# Interface chemistry of a minibinder against a Paenibacillus DUF2642 protein

## The target and its site

The target was a DUF2642 domain-containing protein from Paenibacillus. Its site consisted mainly of β-strand residues, bordered by loops and a helical segment, and the binder was a 76-residue miniprotein. Every structure and binding outcome described here came from computation rather than experiment.

Target sequence: MMGILRLLFKLPDRKRIQILEASLSLLSVRIDHLEQALAFATFPNQDTRNRLNDVIGQYMTIRLHDTIVRGTLIAVADDSLEIEDDQQRHILVPTAKIISVLYESGG

Starting binder: NRTFILELEKYIFLIAKNKDGTFDVYRFDKSKPYGKLPEEFDPYKDYFGEDDKRSYKAKTFKAKSKKEVIKFIANS

Co-folded model of the target and the binder:
Amino acid sequence: MMGILRLLFKLPDRKRIQILEASLSLLSVRIDHLEQALAFATFPNQDTRNRLNDVIGQYMTIRLHDTIVRGTLIAVADDSLEIEDDQQRHILVPTAKIISVLYESGG
Amino acid sequence: NRTFILELEKYIFLIAKNKDGTFDVYRFDKSKPYGKLPEEFDPYKDYFGEDDKRSYKAKTFKAKSKKEVIKFIANS
């Protein structure tokens, strides 16, 4: 397969610039998306806590440093989340230990 | 919702909220030979089951607030 660099050398300067600009735009969009996901998932704050309150009752996967907690979000506090697992046990998760949260946002 | 659990790689935490607002906090170290957990150990059943005579009851400390519990878990 020809590399993108080799293809660029065969094109007029205007076309090469257009391809590079499109590539940069796509990478910029991906970076912005990752930054937003990281800000939402890695450290609960006022805005994140408000968003989590809107999804009480949804099933989610919470990644901690050394384990994963799965279950339904029951309550959101300023320093912890309460999760009910599939055995109906209540799990208390400190927000300071949360790396990321995954839940179905669009149903 | 008076009892909570959190299982981490090294520790299992069991937290019981008392009526006076204090919390009894139990931390089990999975690496200790005398405290090795059975493969299907369930701290919820084994500590709060029907038989209060179980030898597993071990209170690590009593916390005066939820913030103390969260800080203890976070520093573990």
């Amino acid at each position: 397969m020809m590399g993108i660099l080799r293809l660029l050398f065969k094109l007029p300067d205007r076309k090469r610039i257009q391809i590079l600009e499109a590539s940069l735009s796509l990478l910029s969009v991906r970076i912005d998306h990752l930054e937003q996901a990281l800000a939402f998932a890695t450290f609960p704050n006022q805005d994140t806590r408000n968003r989590l309150n809107d999804v009480i009752g949804q099933y989610m996967t919470i990644r901690l440093h050394d384990t994963i907690v799965r279950g339904t979000l029951i309550a959101v506090a300023d320093d912890s989340l309460e999760i009910e697992d599939d055995q109906q046990r209540h799990i208390l998760v400190p927000t300071a230990k949360i790396i990321s949260v995954l839940y179905e946002s669009g149903g | 919702n008076r009892t909570f659990i959190l299982e981490l790689e090294k520790y299992i935490f069991l937290i019981a909220k008392n009526k006076d607002g204090t919390f009894d906090v139990y931390r089990f170290d999975k690496s200790k030979p005398y405290g090795k957990l059975p493969e299907e150990f369930d701290p919820y059943k084994d500590y709060f089951g029907e038989d209060d005579k179980r030898s597993y009851k071990a209170k690590t400390f009593k916390a005066k607030s939820k913030k103390e519990v969260i800080k203890f878990i976070a520093n573990s």

In the starting model, the binder's first strand paired with the target through backbone hydrogen bonds from I5 to target H90 and L92. The following loop reached target D66 and K97, while the binder's helix lay across target D79, S80, L92 and P94. Each variant was made from the best design so far, termed the baseline, and all mutations were in the binder.

## The first strand, the helix and the surrounding loops

E39K reversed the charge of a loop residue that had no steady contact with the target. The modeled complex suggested essentially unchanged binding, and the baseline was retained. The lysine also found no lasting partner, which probably explains why its charge mattered little.

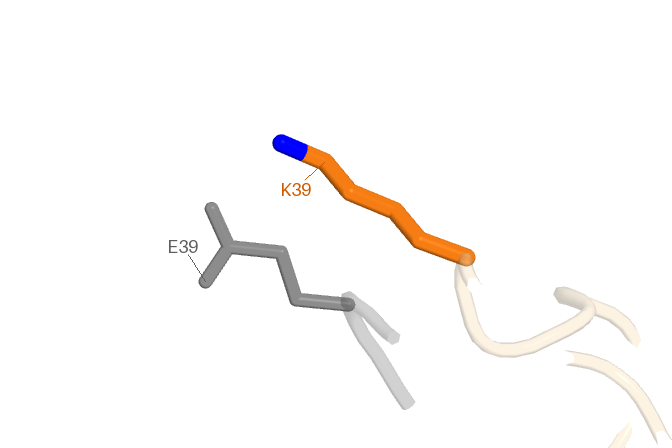
E39K, with the old binder laid onto the new pose; close-ups show old side chains in gray, new ones in orange and target residues in blue, though none is near enough here. These views use one predicted model apiece and draw its polar contacts as dashes; the discussion ignores those that don't recur across predictions.

F4I/Y44A/K66E/A74G altered two interface residues: F4 had rested against target E82, H90 and L92, and K66 had hydrogen-bonded to target S80 and touched L92. Binder A74 only grazed target K97, and Y44 had no steady contact. The variant was expected to bind more weakly than the baseline and could not be placed reliably on the target. A lost aromatic ring or a new glutamate near acidic target residues could have been responsible, but neither was isolated.

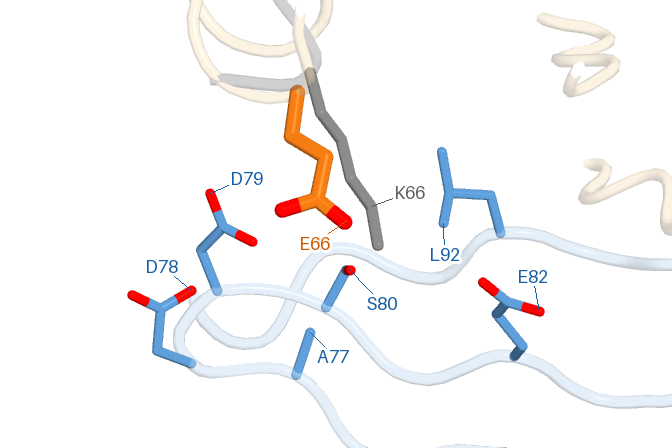
K66E laid onto the earlier pose, near target D78, D79, S80, E82 and L92.

L8Y replaced a loop leucine that lay against target K97. The prediction was for reduced binding, with no well-defined complex. Leucine can fit against the hydrocarbon portion of a lysine, and the larger tyrosine may have been harder to accommodate.

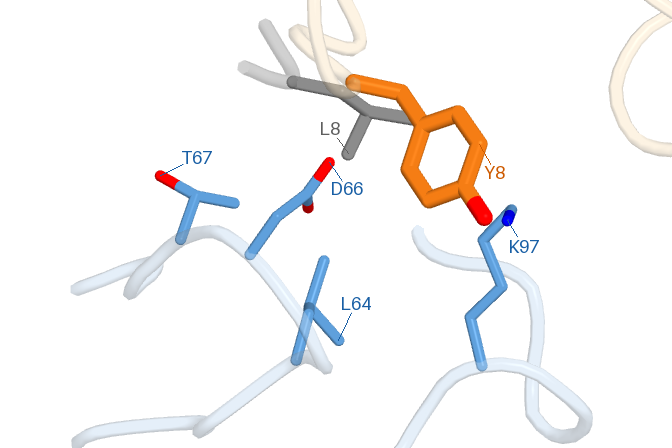
L8Y laid onto the earlier pose, with target L64, D66, T67 and K97.

E7D shortened a strand residue that only brushed target T67. With this mutation, the binder formed a weaker predicted interaction than the baseline, and its placement became uncertain. So marginal a contact did not explain the loss, although aspartate keeps the negative charge while generally suiting β-strands less well.

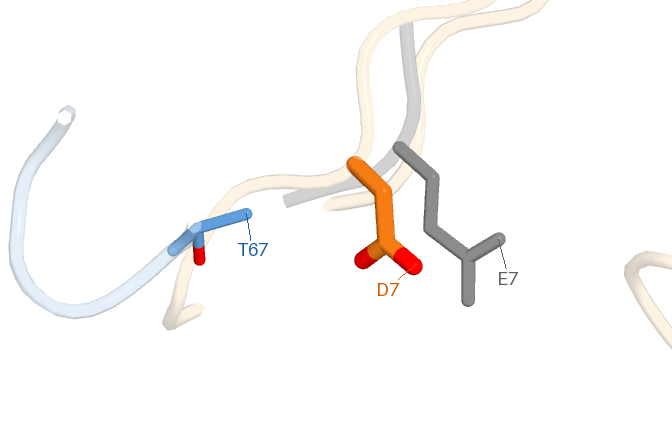
E7D beside target T67.

K66L removed the helix lysine that hydrogen-bonded to target S80 and leaned on L92. Modeling suggested looser binding and gave no dependable pose. Leucine is shorter, branched and unable to form a side-chain hydrogen bond, any of which might have mattered at this partly polar patch.

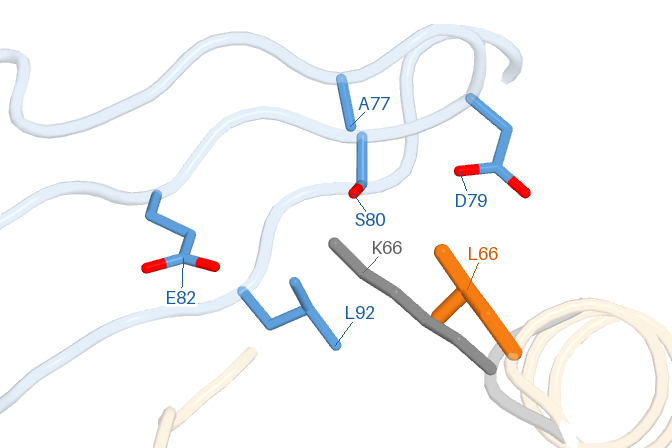
K66L laid onto the earlier pose, near target D79, S80, E82 and L92.

E9N neutralized a loop glutamate that lay against target D66 and made a backbone hydrogen bond to it, despite their like charges. The variant was expected to bind less tightly than the baseline. No reliable arrangement emerged, suggesting that any relief of repulsion was outweighed by a change in packing or loop shape.

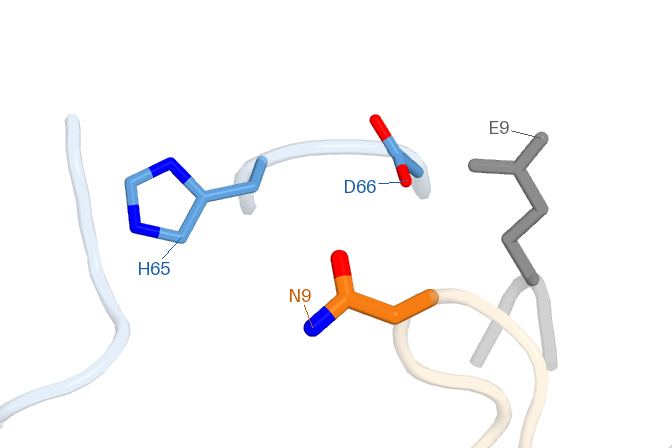
E9N with target H65 and D66.

L6Y/D42P/K66Y/I73L changed L6 and I73, which both touched target P94, with I73 also reaching K97. It further replaced K66, the partner of target S80 and L92, and D42, which had no steady contact. Predicted binding fell, and the binding mode was unresolved. Two new tyrosines may have crowded the interface, though the effects of the four mutations could not be separated.

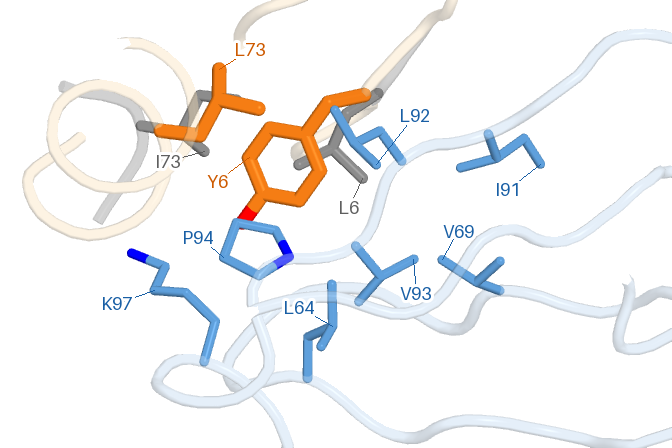
L6Y and I73L with target residues including L92, V93, P94 and K97.

E9F put an aromatic ring in place of the glutamate beside target D66. The computed interaction was weaker than that of the baseline and lacked a settled geometry. Since both a polar and a hydrophobic replacement had fared poorly, the neighboring like charges did not appear to be a simple defect.

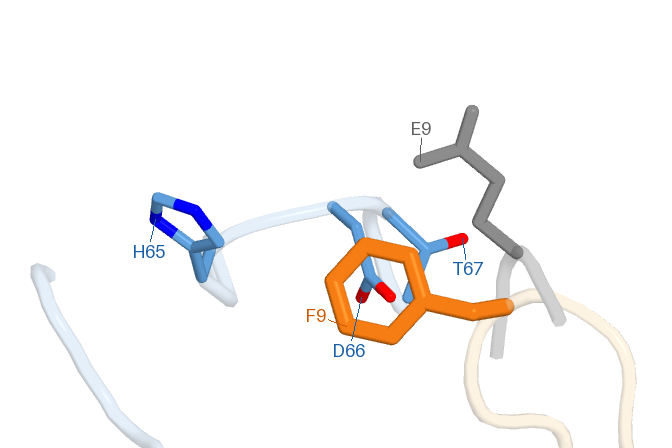
E9F laid onto the earlier pose, beside target H65, D66 and T67.

N1Y/I5Y/E9K/I70H affected I5, which paired with the target strand and touched its I91, and I70, which covered target D79, S80, L92 and P94. Binder E9 adjoined target D66, whereas N1 had no steady partner. The model pointed to looser binding without a trustworthy pose, so the starting design remained the baseline. Exchanging two interface isoleucines for rings may have disturbed packing, but the loss of E9 was also a plausible cause.

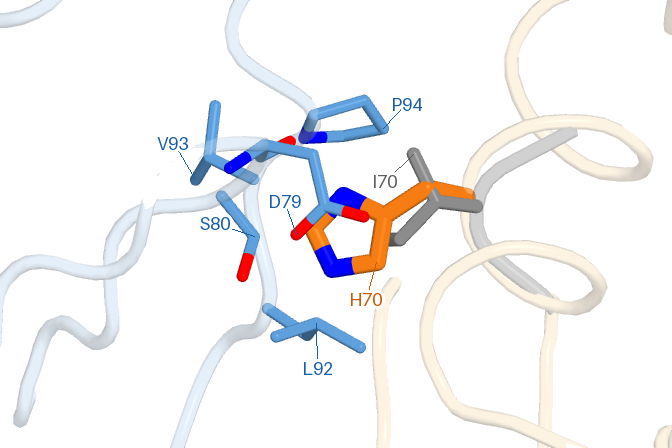
I70H laid onto the earlier pose, with target D79, S80, L92, V93 and P94.

## The end of the first strand and the central loop

E7R reversed the charge of the residue that skimmed target T67. This variant was expected to bind far more tightly and became the baseline. The arginine itself still scarcely reached T67, and the new contacts arose in the binder's central loop: Y44 settled against target R89, D46 formed a salt bridge with that arginine, and Y47 hydrogen-bonded to target D85. Binder I73 meanwhile lost its contact with target K97. Removing a negative charge may have eased the approach to a site containing several acidic residues, but the local contacts did not account for so large a gain.

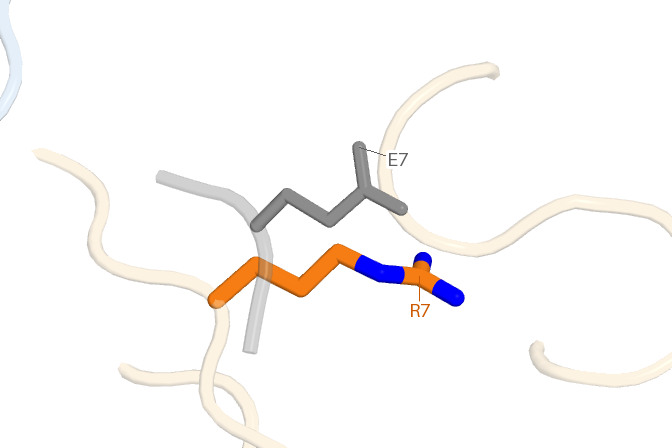
E7R, with no target residue close enough to be drawn.

P43Q, made on the E7R background, replaced a loop proline in marginal contact with target R89. Predicted binding rose, and the mutation was carried forward. Q43 made a backbone hydrogen bond to target R89. Because proline restricts the main chain, its removal may have let the loop adopt a better geometry for this bond.

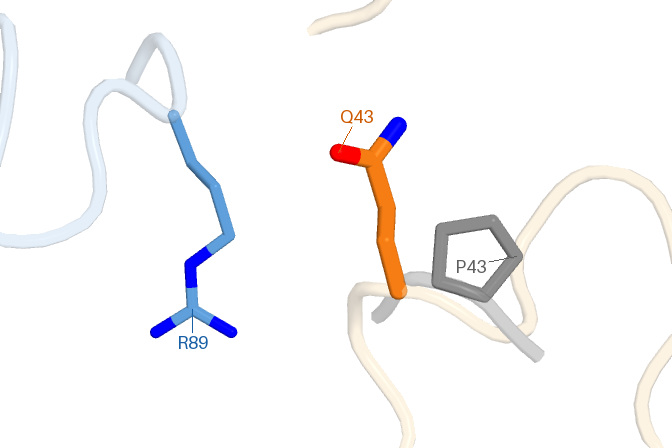
P43Q beside target R89.

E9R/K10E/D46N/I70A reversed the charges of E9, which contacted target D66, and K10, which grazed it. It also neutralized D46, the salt-bridge partner of target R89, and truncated I70, which covered target D79, S80, L92 and P94. The predicted interaction was far weaker than that of the baseline, and no credible pose was found. Disturbing three contact regions together probably contributed, although no single mutation could be blamed.

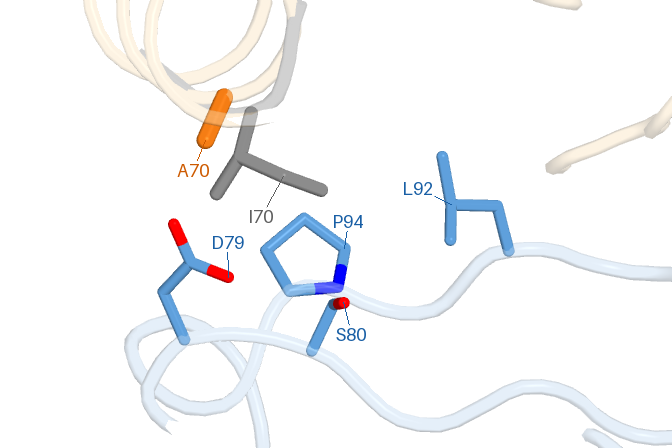
I70A laid onto the earlier pose, with target D79, S80, L92 and P94.

K36P introduced proline at a loop position without steady target contact. The modeled complex indicated about the same binding, and the mutation was not retained. P36 likewise did not engage the target, and this part of the loop apparently tolerated a stiffer backbone.

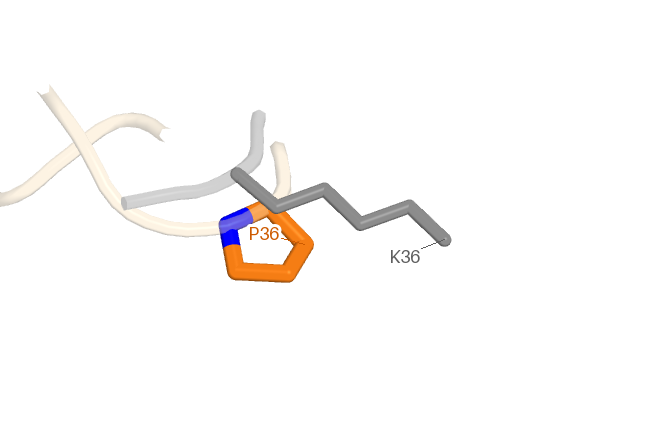
K36P, with no target residue within drawing distance.

## The helix face and the flanking contacts

K66M replaced a lysine that, in the current baseline, formed a salt bridge with target E82. The variant was expected to bind about as tightly, and lysine was kept. Methionine lay against target L92, perhaps compensating for the salt bridge with nonpolar contact. Its flexible, unbranched chain may have fitted where leucine had not, although K66L was tested before the central loop had gained its contacts.

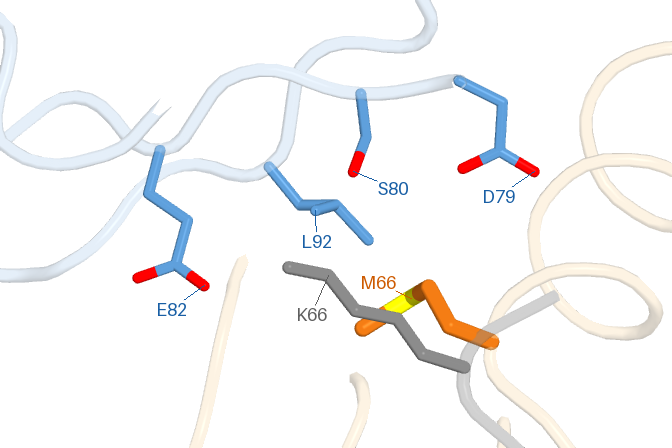
K66M with target D79, S80, E82 and L92.

R7V/Y47V/T60I/I70V introduced four β-branched hydrophobic residues. R7 had brushed target T67, Y47 had hydrogen-bonded to target D85 and touched R89, T60 had no steady contact, and I70 had covered target D79, S80, L92 and P94. The prediction was for increased binding, and all four mutations entered the baseline.

V7 still only grazed target T67, while V47 lost the hydrogen bond and scarcely met target R89. V70 kept target D79, S80 and P94 but not L92. Elsewhere, binder K67 gained a salt bridge with target D79, and binder L6 lost its packing against target P94. A small resettling of the helix or valine's preference for strands might have helped, but no mutation was isolated. The predicted binding evidently did not require arginine at position 7.

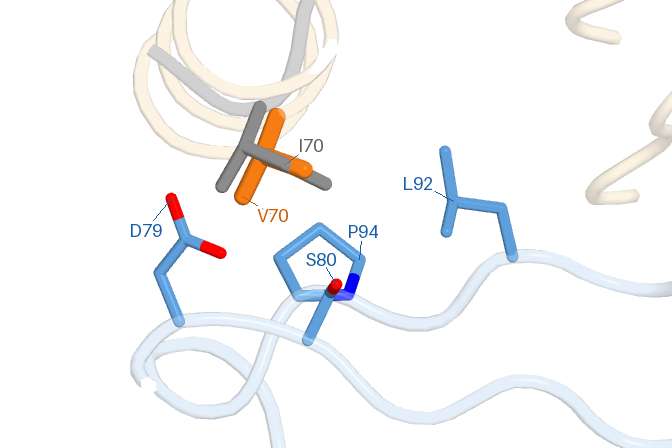
I70V with target D79, S80, L92 and P94.

F4V/E9L/K10R/D46G removed the ring lying against target E82, H90 and L92, the glutamate at target D66 and the aspartate paired with target R89. Binder K10 had only brushed target D66. With these mutations, the computed interaction was far weaker than that of the baseline, and the binder had no reliable placement. The combined loss of packing and a salt bridge was a plausible cause, though individual contributions remained unknown.

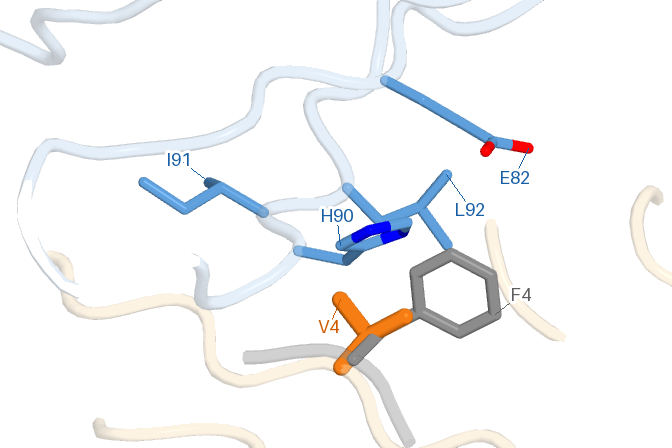
F4V laid onto the earlier pose, with target E82, H90, I91 and L92.

F72Y added a hydroxyl group to a helix residue with no lasting target contact. Modeling suggested no appreciable change in binding, and the baseline stood. The tyrosine also stayed out of the interface, consistent with a conservative exchange away from the site.

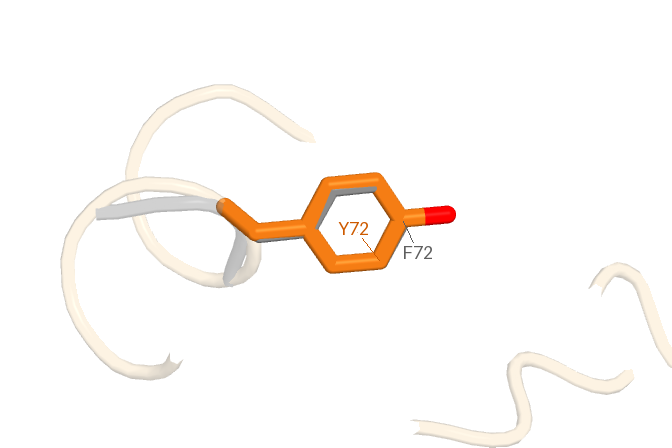
F72Y, with no target residue near enough to be shown.

## The assembled interface

The best design carried E7V/P43Q/Y47V/T60I/I70V relative to the start. It was predicted to bind far better than the starting binder, and its interface was modeled with confidence.

Final binder: NRTFILVLEKYIFLIAKNKDGTFDVYRFDKSKPYGKLPEEFDQYKDVFGEDDKRSYKAKIFKAKSKKEVVKFIANS

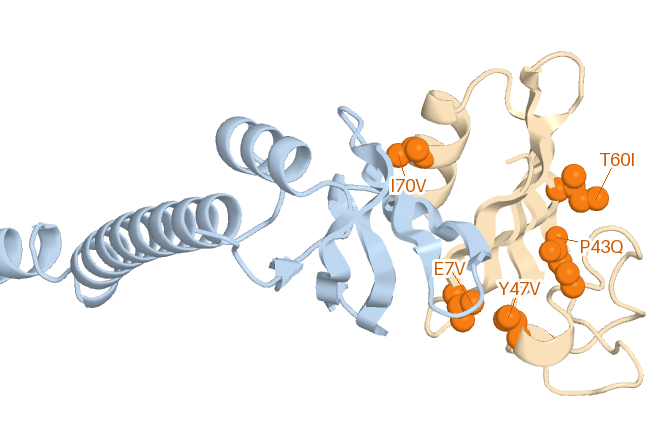
The final complex, with the target in pale blue, the binder in pale orange and side chains that differ from the start as orange spheres.

The predictions favored a binder that paired its backbone at I5 with target H90 and L92, supported by an aromatic F4 and, in the final model, a hydrogen bond from N1 to target H90. On the helix, they favored aliphatic residues at positions 70 and 73 against target P94, alongside K66 and K67 paired with target E82 and D79, respectively. Methionine was also tolerated at position 66. In the central loop, the preferred arrangement held target R89 through a backbone hydrogen bond from Q43, the ring of Y44 and the negative charge of D46.

The models also favored a nonacidic residue at binder position 7, leucine at 8 and glutamate at 9, despite the nearby target D66. They disfavored aspartate at 7, tyrosine at 8, asparagine or phenylalanine at 9, proline at 43 and, on the starting background, leucine at 66. Smaller residues at position 4 and alanine or histidine at 70 also warranted caution, although they appeared only in combinations that weakened predicted binding.